Shaping a nanobody against nucleoside 2-deoxyribosyltransferase

The target is nucleoside 2-deoxyribosyltransferase from Calditrichota: MLDEAKKMPLAYLAGAMEHAPDRGAAWRAEMAAFLTHELGHRVFNPCVEELNILRPEERAQLSAWKRSDLPRFREAVRKLIHTDLNTLLNEVDYVVCLWDRHVLRGGGTHGELTMAHYHGIPVYLVAGMPIPEISSWILGCTTEVFTDFGELKAYLRERYR

The starting binder is a nanobody: QVQLVESGGGMVQPGGSLRLSCAASGFDLRENYLSWVRRAPGKGPEWVSVIVNEGGITSYADSVEGRFTISRDNAKNTLYLQMNSLKPEDTALYYCARLDLDRFRLKTYWGQGTQVTVSS

Co-folded model of the target and the binder:
Amino acid sequence: MLDEAKKMPLAYLAGAMEHAPDRGAAWRAEMAAFLTHELGHRVFNPCVEELNILRPEERAQLSAWKRSDLPRFREAVRKLIHTDLNTLLNEVDYVVCLWDRHVLRGGGTHGELTMAHYHGIPVYLVAGMPIPEISSWILGCTTEVFTDFGELKAYLRERYR
Amino acid sequence: QVQLVESGGGMVQPGGSLRLSCAASGFDLRENYLSWVRRAPGKGPEWVSVIVNEGGITSYADSVEGRFTISRDNAKNTLYLQMNSLKPEDTALYYCARLDLDRFRLKTYWGQGTQVTVSS
Repeated sequence: MLDEAKKMPLAYLAGAMEHAPDRGAAWRAEMAAFLTHELGHRVFNPCVEELNILRPEERAQLSAWKRSDLPRFREAVRKLIHTDLNTLLNEVDYVVCLWDRHVLRGGGTHGELTMAHYHGIPVYLVAGMPIPEISSWILGCTTEVFTDFGELKAYLRERYR
Repeated sequence: QVQLVESGGGMVQPGGSLRLSCAASGFDLRENYLSWVRRAPGKGPEWVSVIVNEGGITSYADSVEGRFTISRDNAKNTLYLQMNSLKPEDTALYYCARLDLDRFRLKTYWGQGTQVTVSS
């Protein structure tokens, strides 16, 4: 019982946040519910974790600081970067990534997939855009590529039976 | 104290309908991910549906999409599952579940479940 809880896999939910219409909340909610309820896995959801890492006043000021106070912006954002990368590299067992056109405007997901691959952490990518249009570098970082979340769920059910 | 109480189960013929309810207390539905999960005889848990952010975001398992509808009434603090076109394979104990948005631990709270039986 205690040993089972300690050994349950931890999944990292990578994908667009800043430039996605809903910050990628919908697909992360579905995956979190599936992973926890059906498979018993643990989940690191960056949308949720941002609320735990930054104070409300910091969250409210980030956009303004990005334009007018880069040192303060950087100090706040580094809390997110350090927490996310430390968790990814030291605690995460696999990455689930939605790769759609919204990730192309940012750099965080690119970095996370590269570091995960380089450190031997499996990357399961769901293509939200045509696979030939996805960067060769990113495809090289993947362990498996899926055309939708249904295929990914079926794969995970089989792998973690 | 968090509580989830399911109701509305019963016996129904194939093709029939049922509406399940889950009365919640001890927390605000608007700040949580809420889902329905079922356990058929001899099988493990199977996720059915999730609802998030005041009912604006819903998702369904492939096996029930188009037949089941998740919803909630925030004023009554109650979650619903409307089940139409029921099939024998929908026979299961149905639970509502809450995902706590705690860091690294999406803690799940469960009700006692309500039985749905679909047979001729």

Numbering is sequential along each chain and follows no antibody scheme. All structures and binding effects here are predicted by computation, and none is measured.

The site centres on a helical stretch of the target running from A25 to E38. The binder's Y33 rests on target A29, its W47 on E30 and A33, and its S35, V37, L99 and W110 gather around target H37. CDR3 also reaches a neighbouring target patch around F44, V48 and T87. Each mutant is built from, and compared with, the best design so far, called the current lead.

Given G55R and R103Y, the binder is predicted to bind the target less readily. Beforehand, G55 in CDR2 has no stable contact, and R103 in CDR3 only grazes target E49 and N52. The mutant cannot be placed reliably, so contacts offer no explanation. The starting design remains the lead.

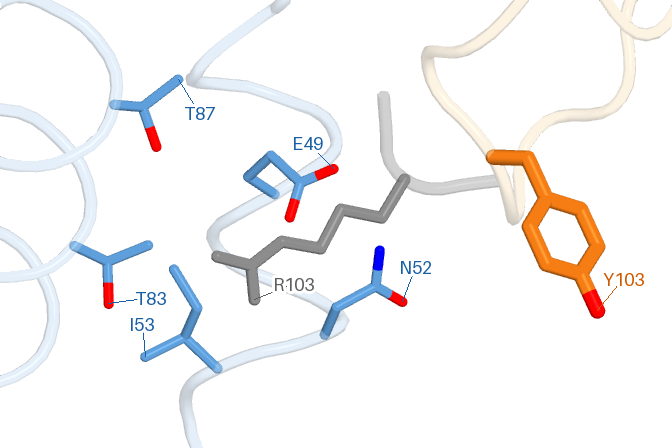
R103Y near target E49, N52 and T87, with the old side chain gray, the new one orange and target residues blue. In every panel, a dashed line is a polar contact in that particular model; the text goes by what most predictions agree on, which may be fewer bonds.

With D102T, R103Y and L106P introduced into CDR3, the predicted affinity rises. Binder P106 settles against target V43, which the leucine only brushed, while positions 102 and 103 touch the target lightly before and after. The pose shifts, and binder V50 moves from target A33 to E30. Proline may steady the loop, though no single substitution can take the credit. All three are carried forward.

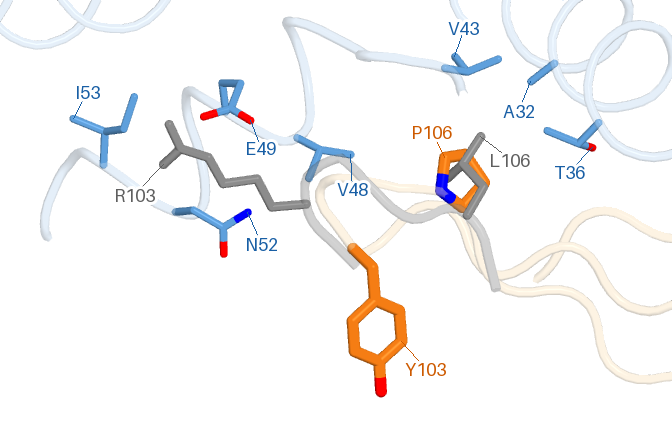
R103Y and L106P with target T36, V43, V48, E49 and N52.

The bottom line on L29V and V52T is improved binding in the model. Position 29 in CDR1 makes no lasting contact either way. In CDR2, V52 lay against target A26, whereas T52 just skims A29. The binder repositions, bringing its S35 against target H37 and its V50 onto A29 and A33, so the benefit may be an indirect one, a better seat on the helix. This becomes the current lead.

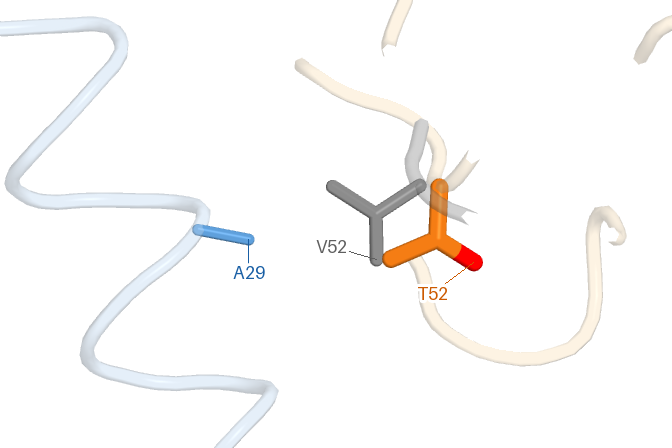
V52T beside target A29, with the old binder laid onto the new pose.

Carrying L101R and T102R, the binder is expected to attach less firmly. In CDR3, R101 lies on target V48 as the leucine did, and position 102 stays peripheral. Binder Y103 loses its hold on target L10 and F44, while binder F104 moves onto F44 and E49. Adjacent arginines that gain no salt bridge may unsettle the loop. Neither is kept.

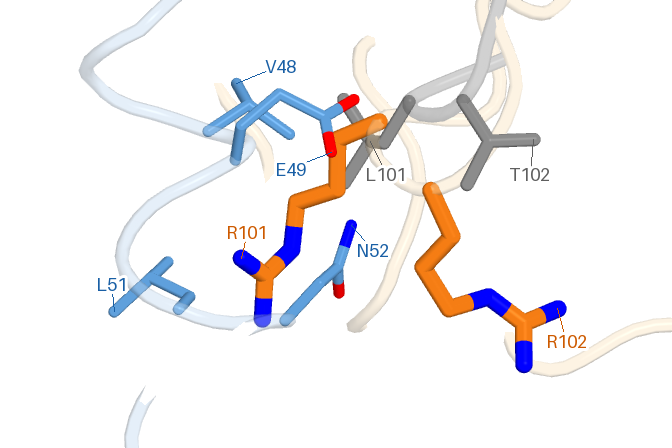
L101R and T102R with target V48, E49, L51 and N52.

With G55R alone, the modelled binder engages the target less readily. Where glycine made no contact, the arginine only grazes target D22. Meanwhile binder S35 and I57 lose their packing against target H37 and A25 respectively, a cost that so faint a touch probably cannot repay. The current lead stands.

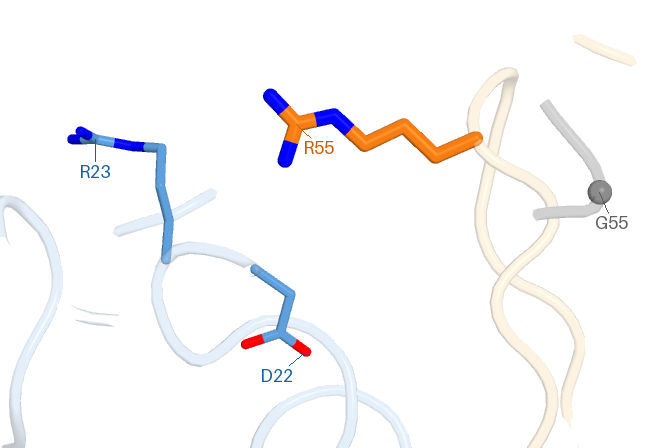
G55R near target D22 and R23, with the old binder laid onto the new pose.

Once L99P and T108G are introduced, the computed affinity falls. L99 in CDR3 spans target A32, A33, T36 and H37, but proline reaches only H37. Glycine at 108 gives up a light touch on target T36 and H37. Losing the leucine's broad coverage of the helix is a plausible cause, although the two effects are not separated. Both are dropped.

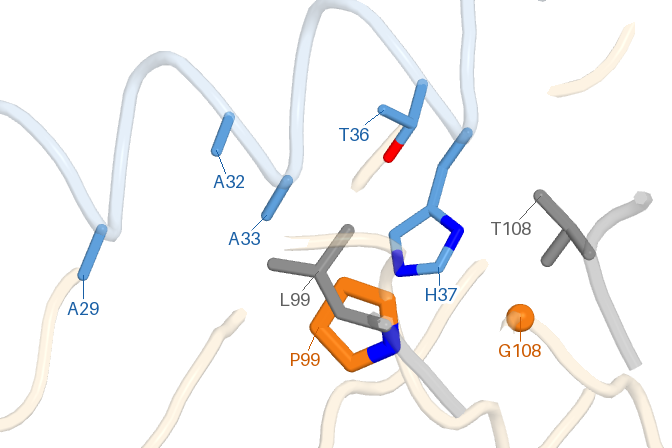
L99P and T108G against target A32, A33, T36 and H37.

For Y33F, I57R and Y103D, the prediction is much poorer binding. Binder F33 still covers target A29, and R57 keeps target A26 and trades A25 for a salt bridge to D22. However, the ring of binder Y103 lay across target L10, F44 and T87, and aspartate holds none of them in the shifted pose. A short, charged side chain seems ill suited to that largely nonpolar patch. The lead is unchanged.

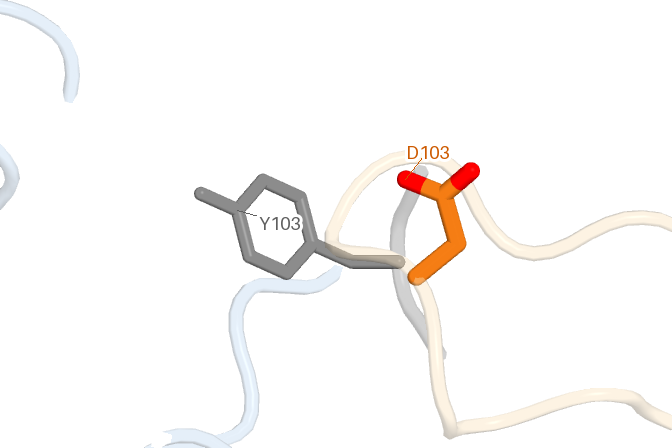
Y103D, with the old binder laid onto the new pose and no target residue close enough to draw.

Carrying D100P, the binder is predicted to attach more firmly. The CDR3 aspartate had no stable partner, whereas proline rests on target T36. Binder A97 now meets target H37, binder R98 forms a backbone hydrogen bond to that histidine, and binder Y33 gains target V48. Proline restricts the backbone, which may hold its neighbours in a useful shape. The substitution joins the current lead.

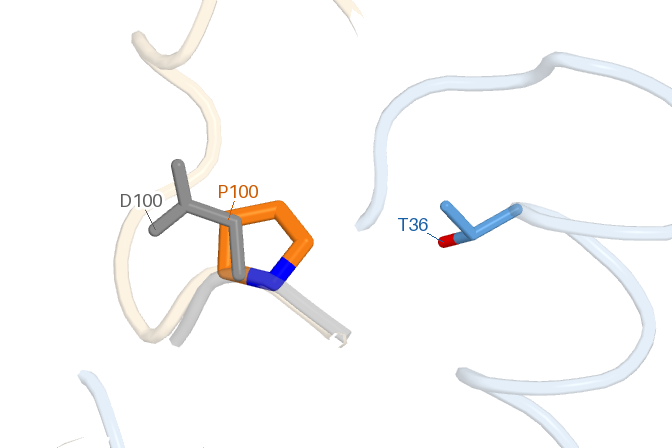
D100P beside target T36.

Given G55R on this background, the binder is predicted to bind more readily. Glycine again offered no contact, but this time the arginine hydrogen-bonds to the backbone of target D22, although some packing is lost elsewhere, including binder I57 on target A25. Only D100P distinguishes this mutant from the earlier G55R single mutant, so a substitution's value can depend on another loop. R55 is retained.

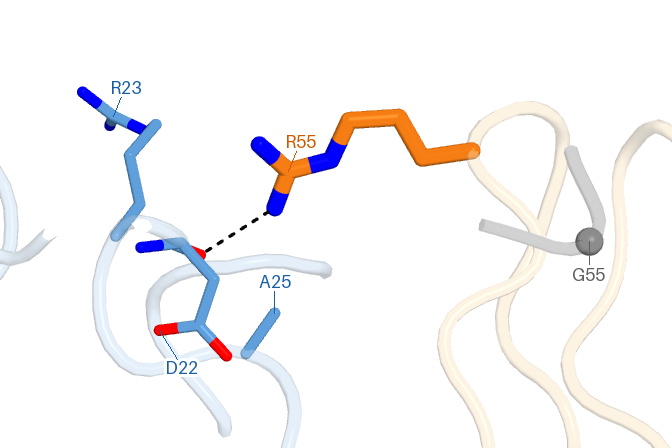
G55R with target D22, R23 and A25, the old binder laid onto the new pose.

With I57M introduced, the computed affinity holds about steady. The CDR2 methionine keeps the isoleucine's contact with target A26 and extends to D22, but binder R55 loses its hydrogen bond there. Gain and loss appear to cancel, and the lead keeps I57.

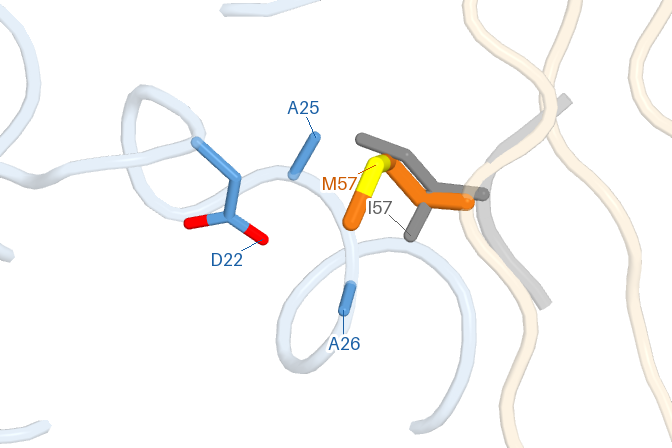
I57M with target D22, A25 and A26.

The bottom line on I57Y is that predicted binding is essentially unaffected. The ring spreads beyond target A26 to D22 and A25, and again the hydrogen bond from binder R55 disappears. Binder positions 55 and 57 seem to compete for the same corner of the target. The current lead stays.

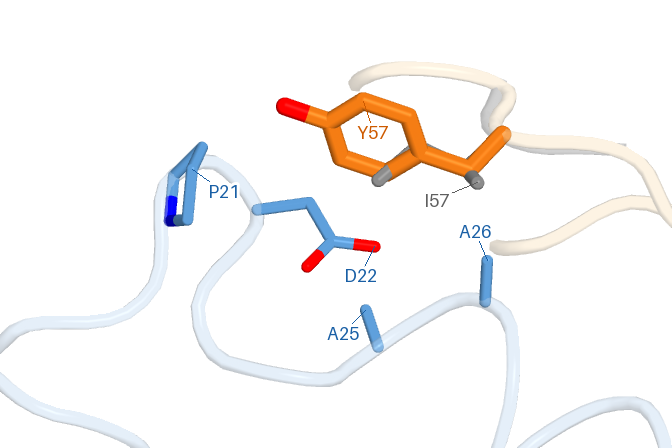
I57Y with target P21, D22, A25 and A26.

Carrying S35K, V50A and N53L, the binder is expected to attach far less firmly. In the lead, binder S35 hydrogen-bonds to target H37, V50 covers target A29 and A33, and N53 brushes target L51. The mutant has no trustworthy pose, so it is only conjecture that lysine crowds the histidine or that alanine leaves a gap. All three are discarded.

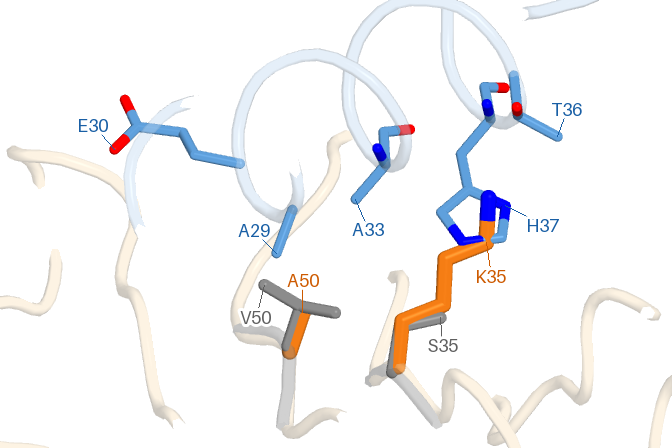
S35K and V50A near target A29, A33 and H37, with the mutant laid onto the earlier design's pose.

Given L34M, I57S and Y103R, the modelled binder binds much less readily. Position 34 in CDR1 stays out of contact, and S57 still meets target A26. Binder R103 keeps the tyrosine's contacts with target L10, F44 and T87, and even forms salt bridges to E49 and E91. The contacts do not explain the drop, and the lead is unchanged.

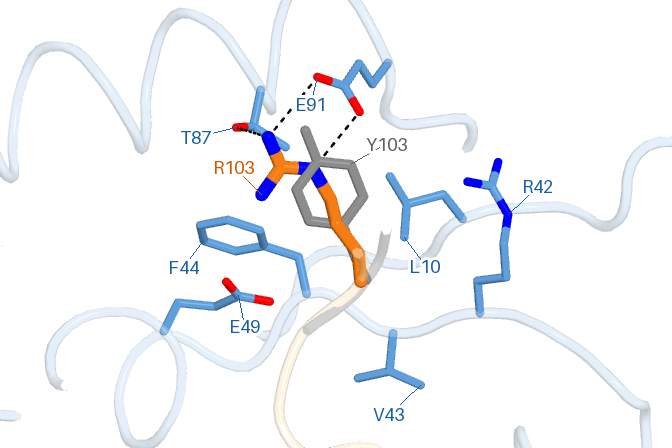
Y103R among target L10, F44, E49, T87 and E91.

With R55L, P100E and Y103R introduced, the predicted affinity falls sharply. Binder L55 loses the hydrogen bond to target D22, and E100 loses the proline's now light touch on target T36. Binder R103 again pairs with target E49 and E91. Salt bridges must repay the cost of stripping water from their charges, so an aromatic ring may suit this patch better, but Y103R is not tested alone. None is kept.

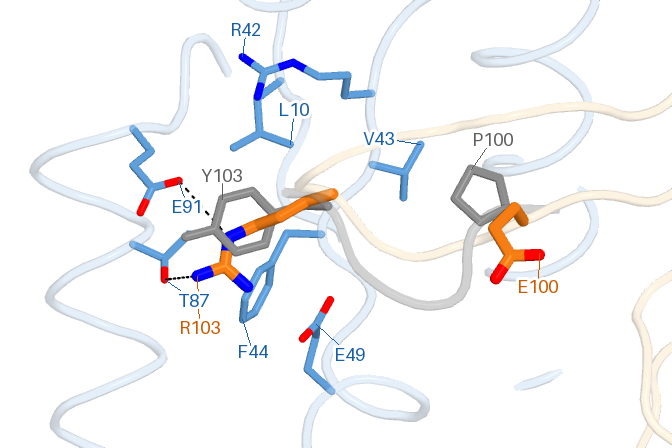
Y103R and P100E with target L10, F44, E49, T87 and E91.

For Y33D, the computed verdict is far poorer binding. The CDR1 tyrosine lies against target A29 and V48, while aspartate merely skims these and N45. Binder Y103 also loses target L10 and its backbone hydrogen bond to E49, despite gains elsewhere in CDR3. A small, charged group probably cannot fill the ring's nonpolar seat. Y33 stays.

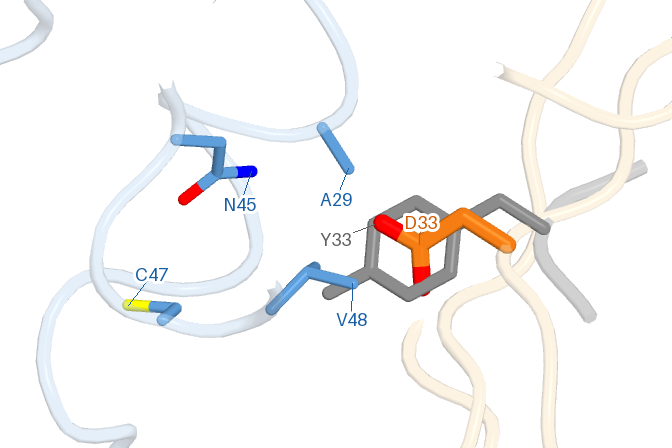
Y33D with target A29, N45, C47 and V48.

The best design overall carries L29V, V52T, G55R, D100P, D102T, R103Y and L106P. It has a confidently modelled interface and is predicted to bind far better than the start.

Its sequence is: QVQLVESGGGMVQPGGSLRLSCAASGFDVRENYLSWVRRAPGKGPEWVSVITNERGITSYADSVEGRFTISRDNAKNTLYLQMNSLKPEDTALYYCARLPLTYFRPKTYWGQGTQVTVSS

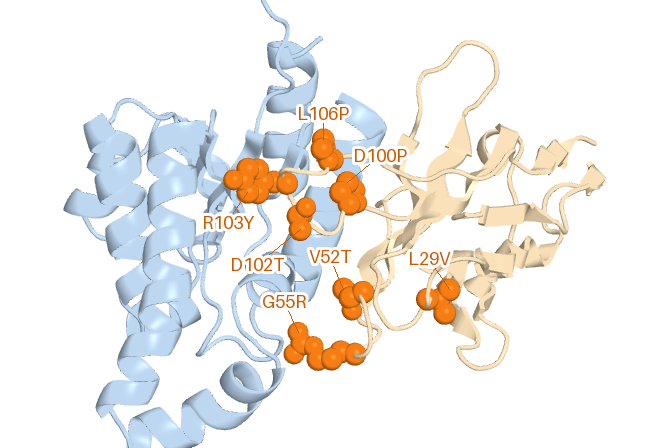
The final complex, with the target pale blue, the binder pale orange and side chains that differ from the start as orange spheres.

The predictions favor a binder that covers the target helix with nonpolar surface: a ring at 33 over target A29 and V48, valine at 50 over A29 and A33, and leucine at 99 along A33, T36 and H37. Small serines at binder 35 and 59 supply hydrogen bonds to target H37 and E30, supported by framework V37, W47 and W110. In CDR3 they favor tyrosine at 103, lying on target L10, F44 and T87 and hydrogen-bonding to E91, along with proline at 100 and, less certainly, at 106. Arginine at binder 55 is favored when it reaches the backbone of target D22, while position 57 accepts isoleucine, methionine or tyrosine about equally.

The clearest thing to avoid is aspartate at binder 33. On the weaker evidence of combined substitutions, the predictions also disfavor a charge at 103, paired arginines at 101 and 102, proline at 99, and a long lysine at 35 alongside a smaller residue at 50.